# Nanobody design against a Hellea MoaD/ThiS family protein

Target, a MoaD/ThiS family protein from Hellea: MITILFFGNLGDIFPTMEISLPPSVITIEDLTLWLSENMFISEKTLLKKGNRISINKNIITGNVSLKDGDEIAFMSPLSGG

Starting nanobody (VHH), numbered sequentially rather than by an antibody scheme: QVQLQESGGGLVQAGESLRLSCAASGGTFTIAYMGWFRQAPGKEREFVASINSNGRTAYAMDFVKGRFTISRDNSKNTLYLQMNSLKPEDTAVYYCAAVVSSTSGGRRVTEGYWGQGTQVTVSS

All structures and binding effects described here are computed predictions, not measurements.

Variant 1. For the T103D variant, predicted affinity holds about steady. Neither threonine nor aspartate makes a lasting target contact from this CDR3 position, which probably explains why the added charge is tolerated. The starting design remains the parent, meaning the best design so far.

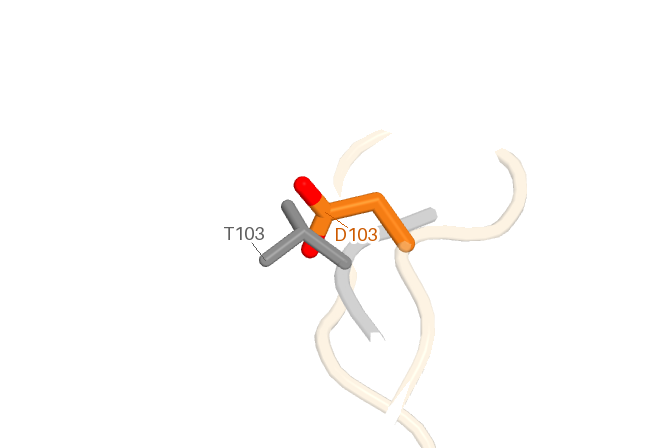
T103D, with the old side chain in gray and the new in orange; target residues, blue in these close-ups, are too distant to appear. These views use one predicted model apiece and draw its polar contacts as dashes; the text follows the consensus of the predictions, so the two can differ.

Variant 2. According to the prediction, A97L makes the binder worse at holding the target. In the parent, this CDR3 alanine sits against target F40, as do the binder's F37, V99 and W114. The variant has no reliable pose, perhaps because leucine takes space that the target's ring needs. A97 stays.

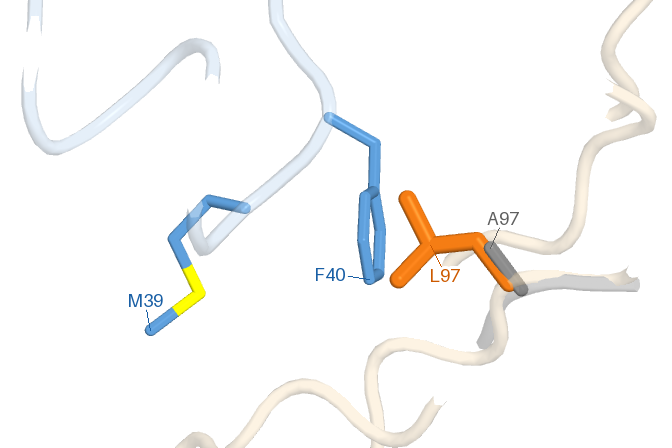
A97L overlaid on the parent's pose, with target M39 and F40.

Variant 3. Predicted affinity after Y33L, G112D and Y113F together is reduced. The parent's Y33, in CDR1, lies against target F14, P15 and M17 and hydrogen-bonds to the backbone of target M39. In CDR3, G112 grazes target N38, M39 and F40, and Y113 grazes that same F40. Losing the Y33 ring and hydroxyl is a plausible cause, but the variant's pose is uncertain and the substitutions cannot be separated. None is kept.

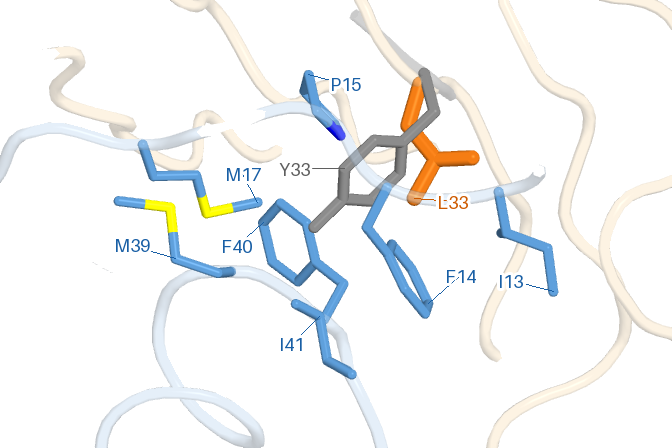
Y33L overlaid on the parent's pose, with target residues including F14, P15, M17 and M39.

Variant 4. Incorporating R108W is expected to reduce affinity. This CDR3 arginine only brushes target E18, and the tryptophan variant cannot be placed with confidence. A lost attraction to the glutamate may contribute, though so light a contact explains little. R108 stays.

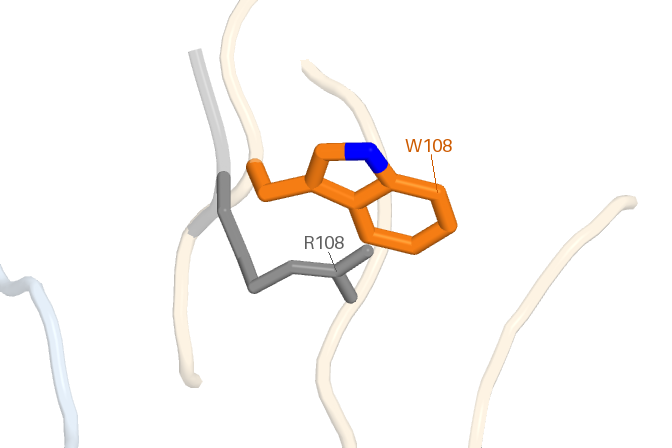
R108W, with no target residue near enough to be drawn.

Variant 5. T110Y leaves modelled binding about as it is. The parent's CDR3 threonine contacts target M17 and M39 and hydrogen-bonds to the backbone of target E18, partly through its own backbone. Tyrosine keeps both methionine contacts, reaches target P15 and trades the E18 bonds for one to the backbone of target T16. Binder Y33 also gains contact with target I41. The gains and losses appear to cancel, and the parent is unchanged.

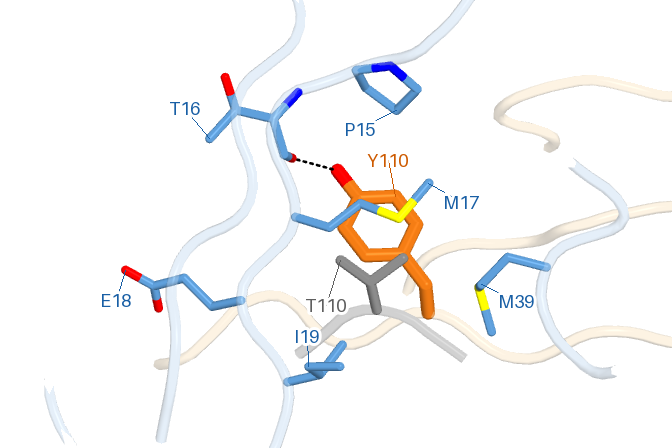
T110Y with target P15, T16, M17, E18 and M39.

Variant 6. For the variant combining A32R, N54I and R56I, predicted affinity declines. In the parent, CDR1 A32 is just within reach of target P15, while in CDR2, N54 has no stable contact and R56 forms a salt bridge with target D12. Isoleucine cannot supply that charge pairing, but the variant lacks a dependable pose and any of the substitutions could be responsible. All are dropped.

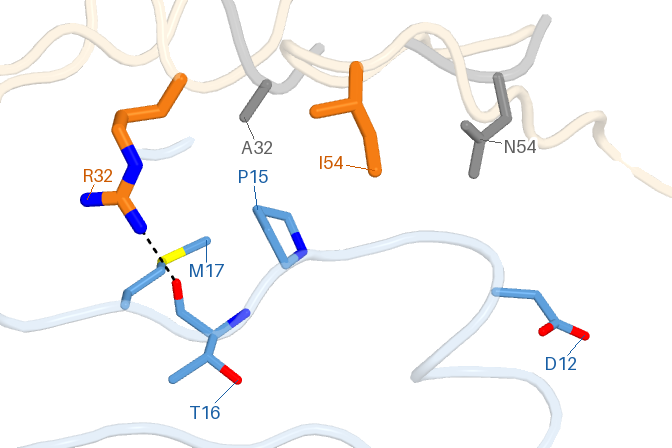
A32R and N54I with target D12, P15, T16 and M17.

Variant 7. According to the prediction, V99E loosens the binder's hold on the target. The CDR3 valine rests on target M39 and F40, and no clear pose emerges with glutamate. Burying a carboxylate against these nonpolar side chains is probably costly, so V99 stays.

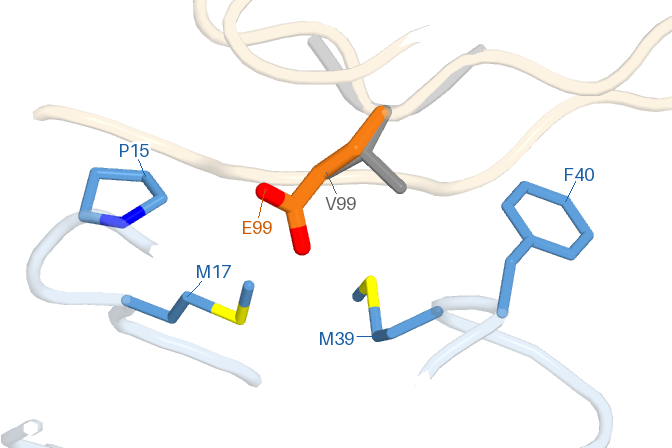
V99E overlaid on the parent's pose, with target P15, M17, M39 and F40.

Variant 8. Computed affinity after T110M is reduced, and the binder's placement becomes uncertain. Methionine may be too flexible to replace threonine's fit against target M17, M39 and the E18 backbone, while lacking the ring that seems to compensate in T110Y. It is not kept.

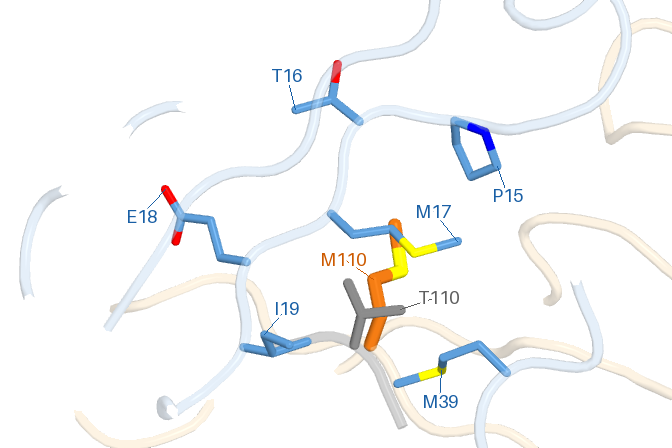
T110M with target P15, M17, E18 and M39.

Variant 9. Incorporating R107E is predicted to lower affinity. The CDR3 arginine has only a glancing contact with target M1, and the variant has no trustworthy pose. Reversing the charge near target E18 could cause repulsion, although the contacts do not establish this. R107 stays.

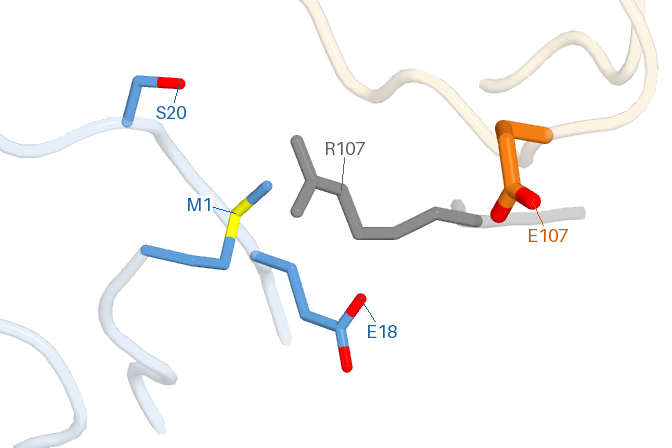
R107E with target M1, E18 and S20.

Variant 10. Together, Y33F, N54L and R107H weaken predicted binding. Phenylalanine keeps the ring but lacks the hydroxyl for bonding to the target M39 backbone. Leucine replaces an asparagine with no regular target contact, and histidine largely removes the charge beside target M1. With no settled pose, their shares of the loss are unknown, and all are discarded.

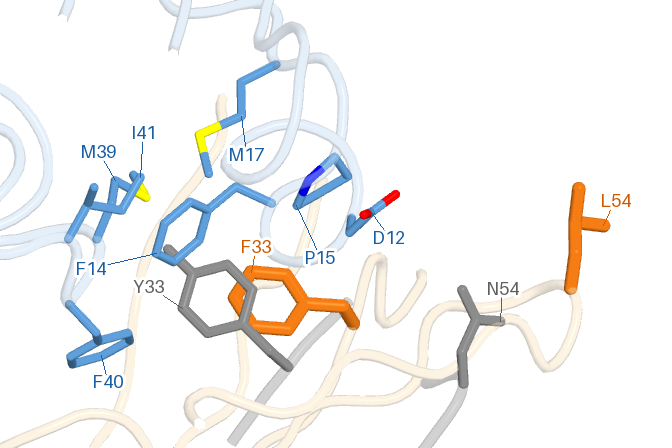
Y33F and N54L with target residues including D12, F14, P15, M17 and M39.

Variant 11. For the N52A variant, modelled affinity declines. The parent's CDR2 asparagine hydrogen-bonds to the backbone at target D12 and I13. Alanine cannot make those side-chain bonds yet still puts a methyl group near the target, which may explain why no convincing pose is found. The parent is unchanged.

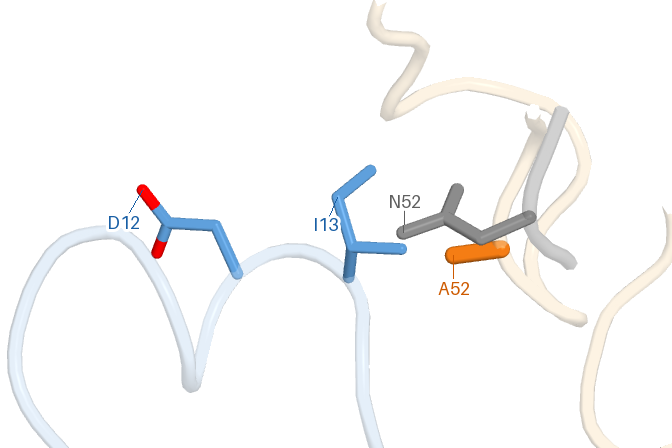
N52A with target D12 and I13.

Variant 12. According to the prediction, V109R makes the binder worse at holding the target. This CDR3 valine only skims target E18. Arginine could in principle pair with the glutamate, but the variant gives no reliable pose, and the contacts leave the loss unexplained. It is not carried forward.

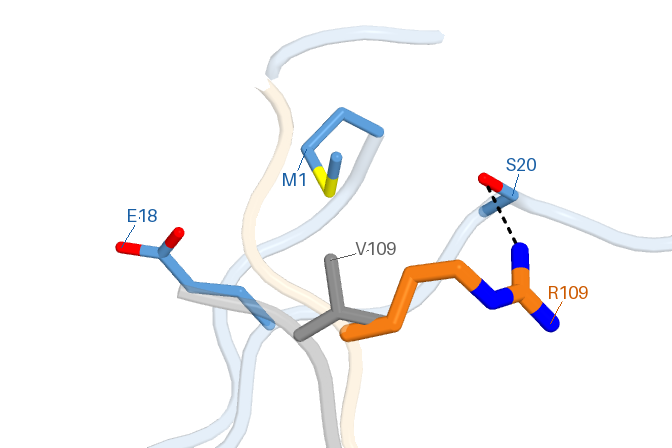
V109R with target M1, E18 and S20.

Variant 13. Predicted affinity after N52G, V109I and T110F together is greatly improved. F110 gives up threonine's bonds to the target E18 backbone and spreads over target P15, M17 and M39, a nonpolar patch suited to an aromatic ring. G52 only grazes target D12 and I13, and I109 makes no consistent contact. Elsewhere, binder Y33 gains target I41 and framework F47 gains target S42. The ring and the room left by glycine may let the binder seat differently, but no substitution can be credited alone. This variant becomes the parent.

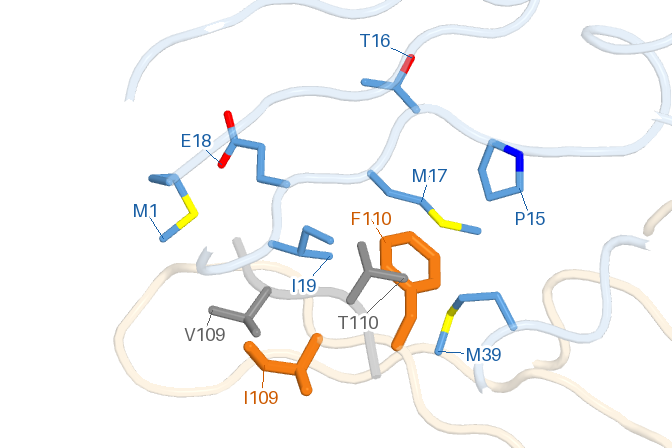
T110F and V109I with target residues including P15, M17, E18 and M39.

Variant 14. Incorporating G52T, R107E and F110Y is expected to reduce affinity sharply, and no firm pose remains. Threonine adds bulk beside target D12 and I13, glutamate replaces an arginine that now rests on target M1, and tyrosine adds a hydroxyl to the ring covering target P15, M17 and M39. R107E was unfavorable alone in the earlier parent, but the cause here is not isolated. None is kept.

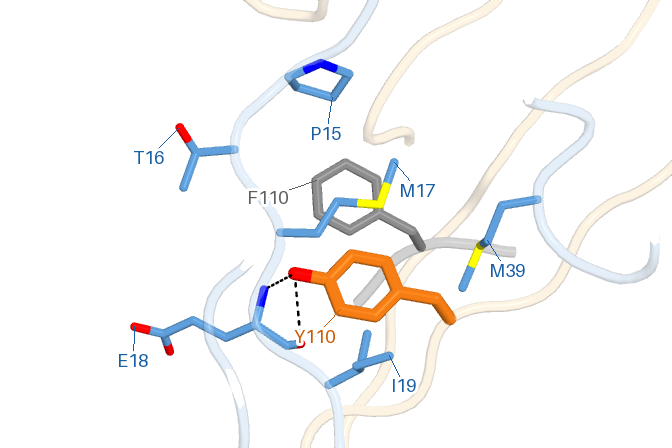
F110Y with target P15, T16, M17, E18 and M39.

Variant 15. Y33F on its own greatly weakens modelled binding. The parent's tyrosine contacts target F14, P15, M17, M39 and I41 and hydrogen-bonds to the M39 backbone. Removing just the hydroxyl leaves the pose unresolved, which suggests that this bond anchors the ring among its nonpolar neighbors. Y33 stays.

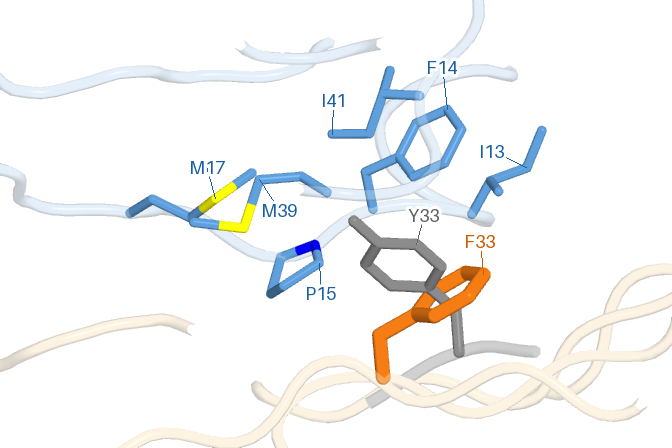
Y33F with target I13, F14, P15, M17, M39 and I41.

Variant 16. For the A32G variant, predicted affinity declines. Alanine lightly touches target I13 and P15, whereas glycine makes no lasting contact. The missing methyl may matter, or glycine may loosen CDR1 next to binder Y33. A32 is retained.

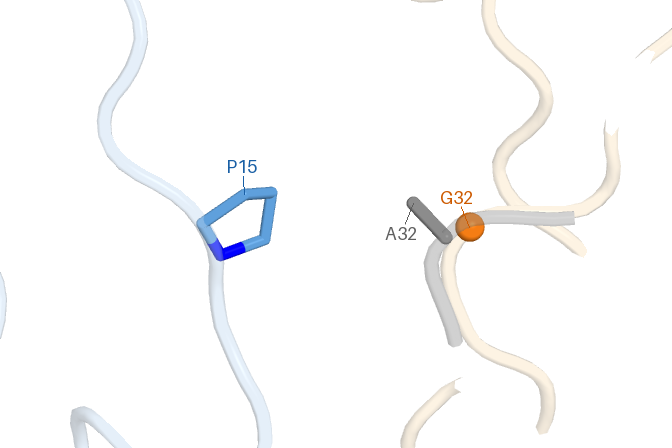
A32G with target P15.

Variant 17. According to the prediction, Y33M, Y59H and G112K together make the binder far worse at holding the target. Methionine removes the Y33 ring and hydroxyl, histidine replaces a CDR2 tyrosine lying against target T45, and lysine adds bulk and charge near target N38, M39 and F40. The pose is uncertain. Given Y33F, the change at position 33 could suffice, though the others may contribute. All are dropped.

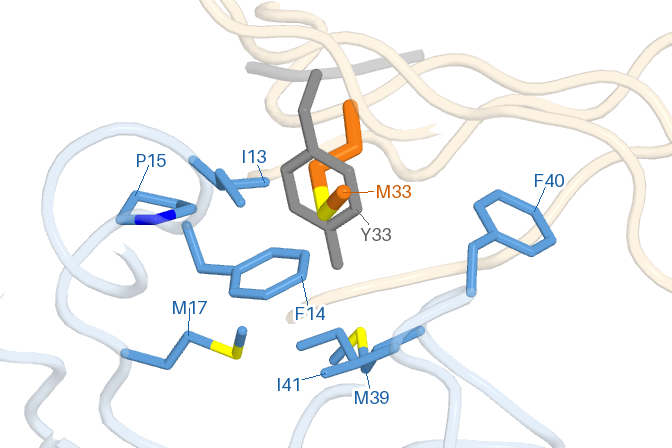
Y33M with target residues including F14, P15, M17, M39 and I41.

Variant 18. Computed affinity after Y33K is greatly reduced, with no credible pose. Lysine can donate hydrogen bonds, but it brings a charge and a flexible chain to where the ring meets target F14, P15, M17, M39 and I41. The site appears to need ring and hydroxyl together, and Y33 stays.

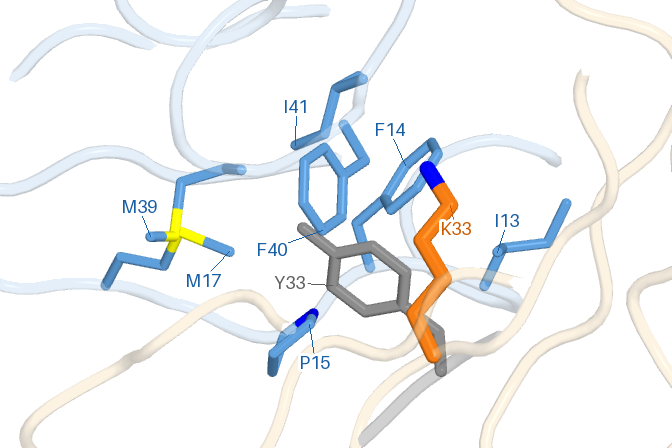
Y33K overlaid on the parent's pose, with target residues including F14, P15, M17, M39 and I41.

Variant 19. Incorporating A58L is predicted to boost affinity. The CDR2 alanine scarcely reaches target I13, while leucine nestles against target I13 and F14, probably filling unused space on a nonpolar surface. Binder N54 gains a hydrogen bond to the target D12 backbone. Binder Y33 loses its packing against target M39 but keeps the hydrogen bond. The substitution is kept.

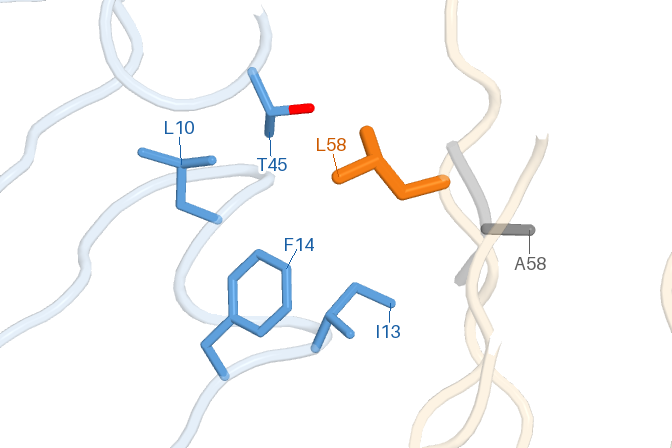
A58L with target L10, I13, F14 and T45.

The best design is variant 19, carrying N52G, A58L, V109I and T110F. It is predicted to bind far better than the starting nanobody, with moderate confidence in the modelled interface.

Final sequence: QVQLQESGGGLVQAGESLRLSCAASGGTFTIAYMGWFRQAPGKEREFVASIGSNGRTLYAMDFVKGRFTISRDNSKNTLYLQMNSLKPEDTAVYYCAAVVSSTSGGRRIFEGYWGQGTQVTVSS

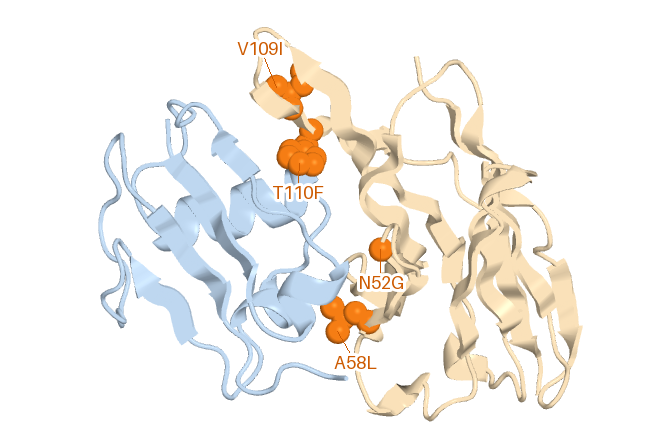
The final complex, with the target in pale blue, the binder in pale orange and side chains that differ from the start as orange spheres.

The predictions favor a binder that covers the target's nonpolar surface and adds a few well-placed polar anchors. Tyrosine at binder position 33 is the clearest preference, lying against target I13, F14, P15, M17 and I41 and bonding to the M39 backbone. Target F40 is enclosed by binder F37, A97, V99 and W114, where the models prefer a small side chain at 97 and a nonpolar one at 99. Leucine at binder position 58 suits target I13 and F14. Phenylalanine at 110 covers target P15, M17 and M39, although its support comes only in combination with G52 and I109. Around these, binder R56 and N54 engage target D12, R107 rests on target M1, and F47 meets target S42.

In the binder, the predictions argue against replacing Y33, enlarging A97, charging position 99 or trimming A32 to glycine. They also disfavor alanine at 52, methionine at 110, and the CDR3 charge changes R107E, R108W and V109R, even though those last three positions have little contact with the target.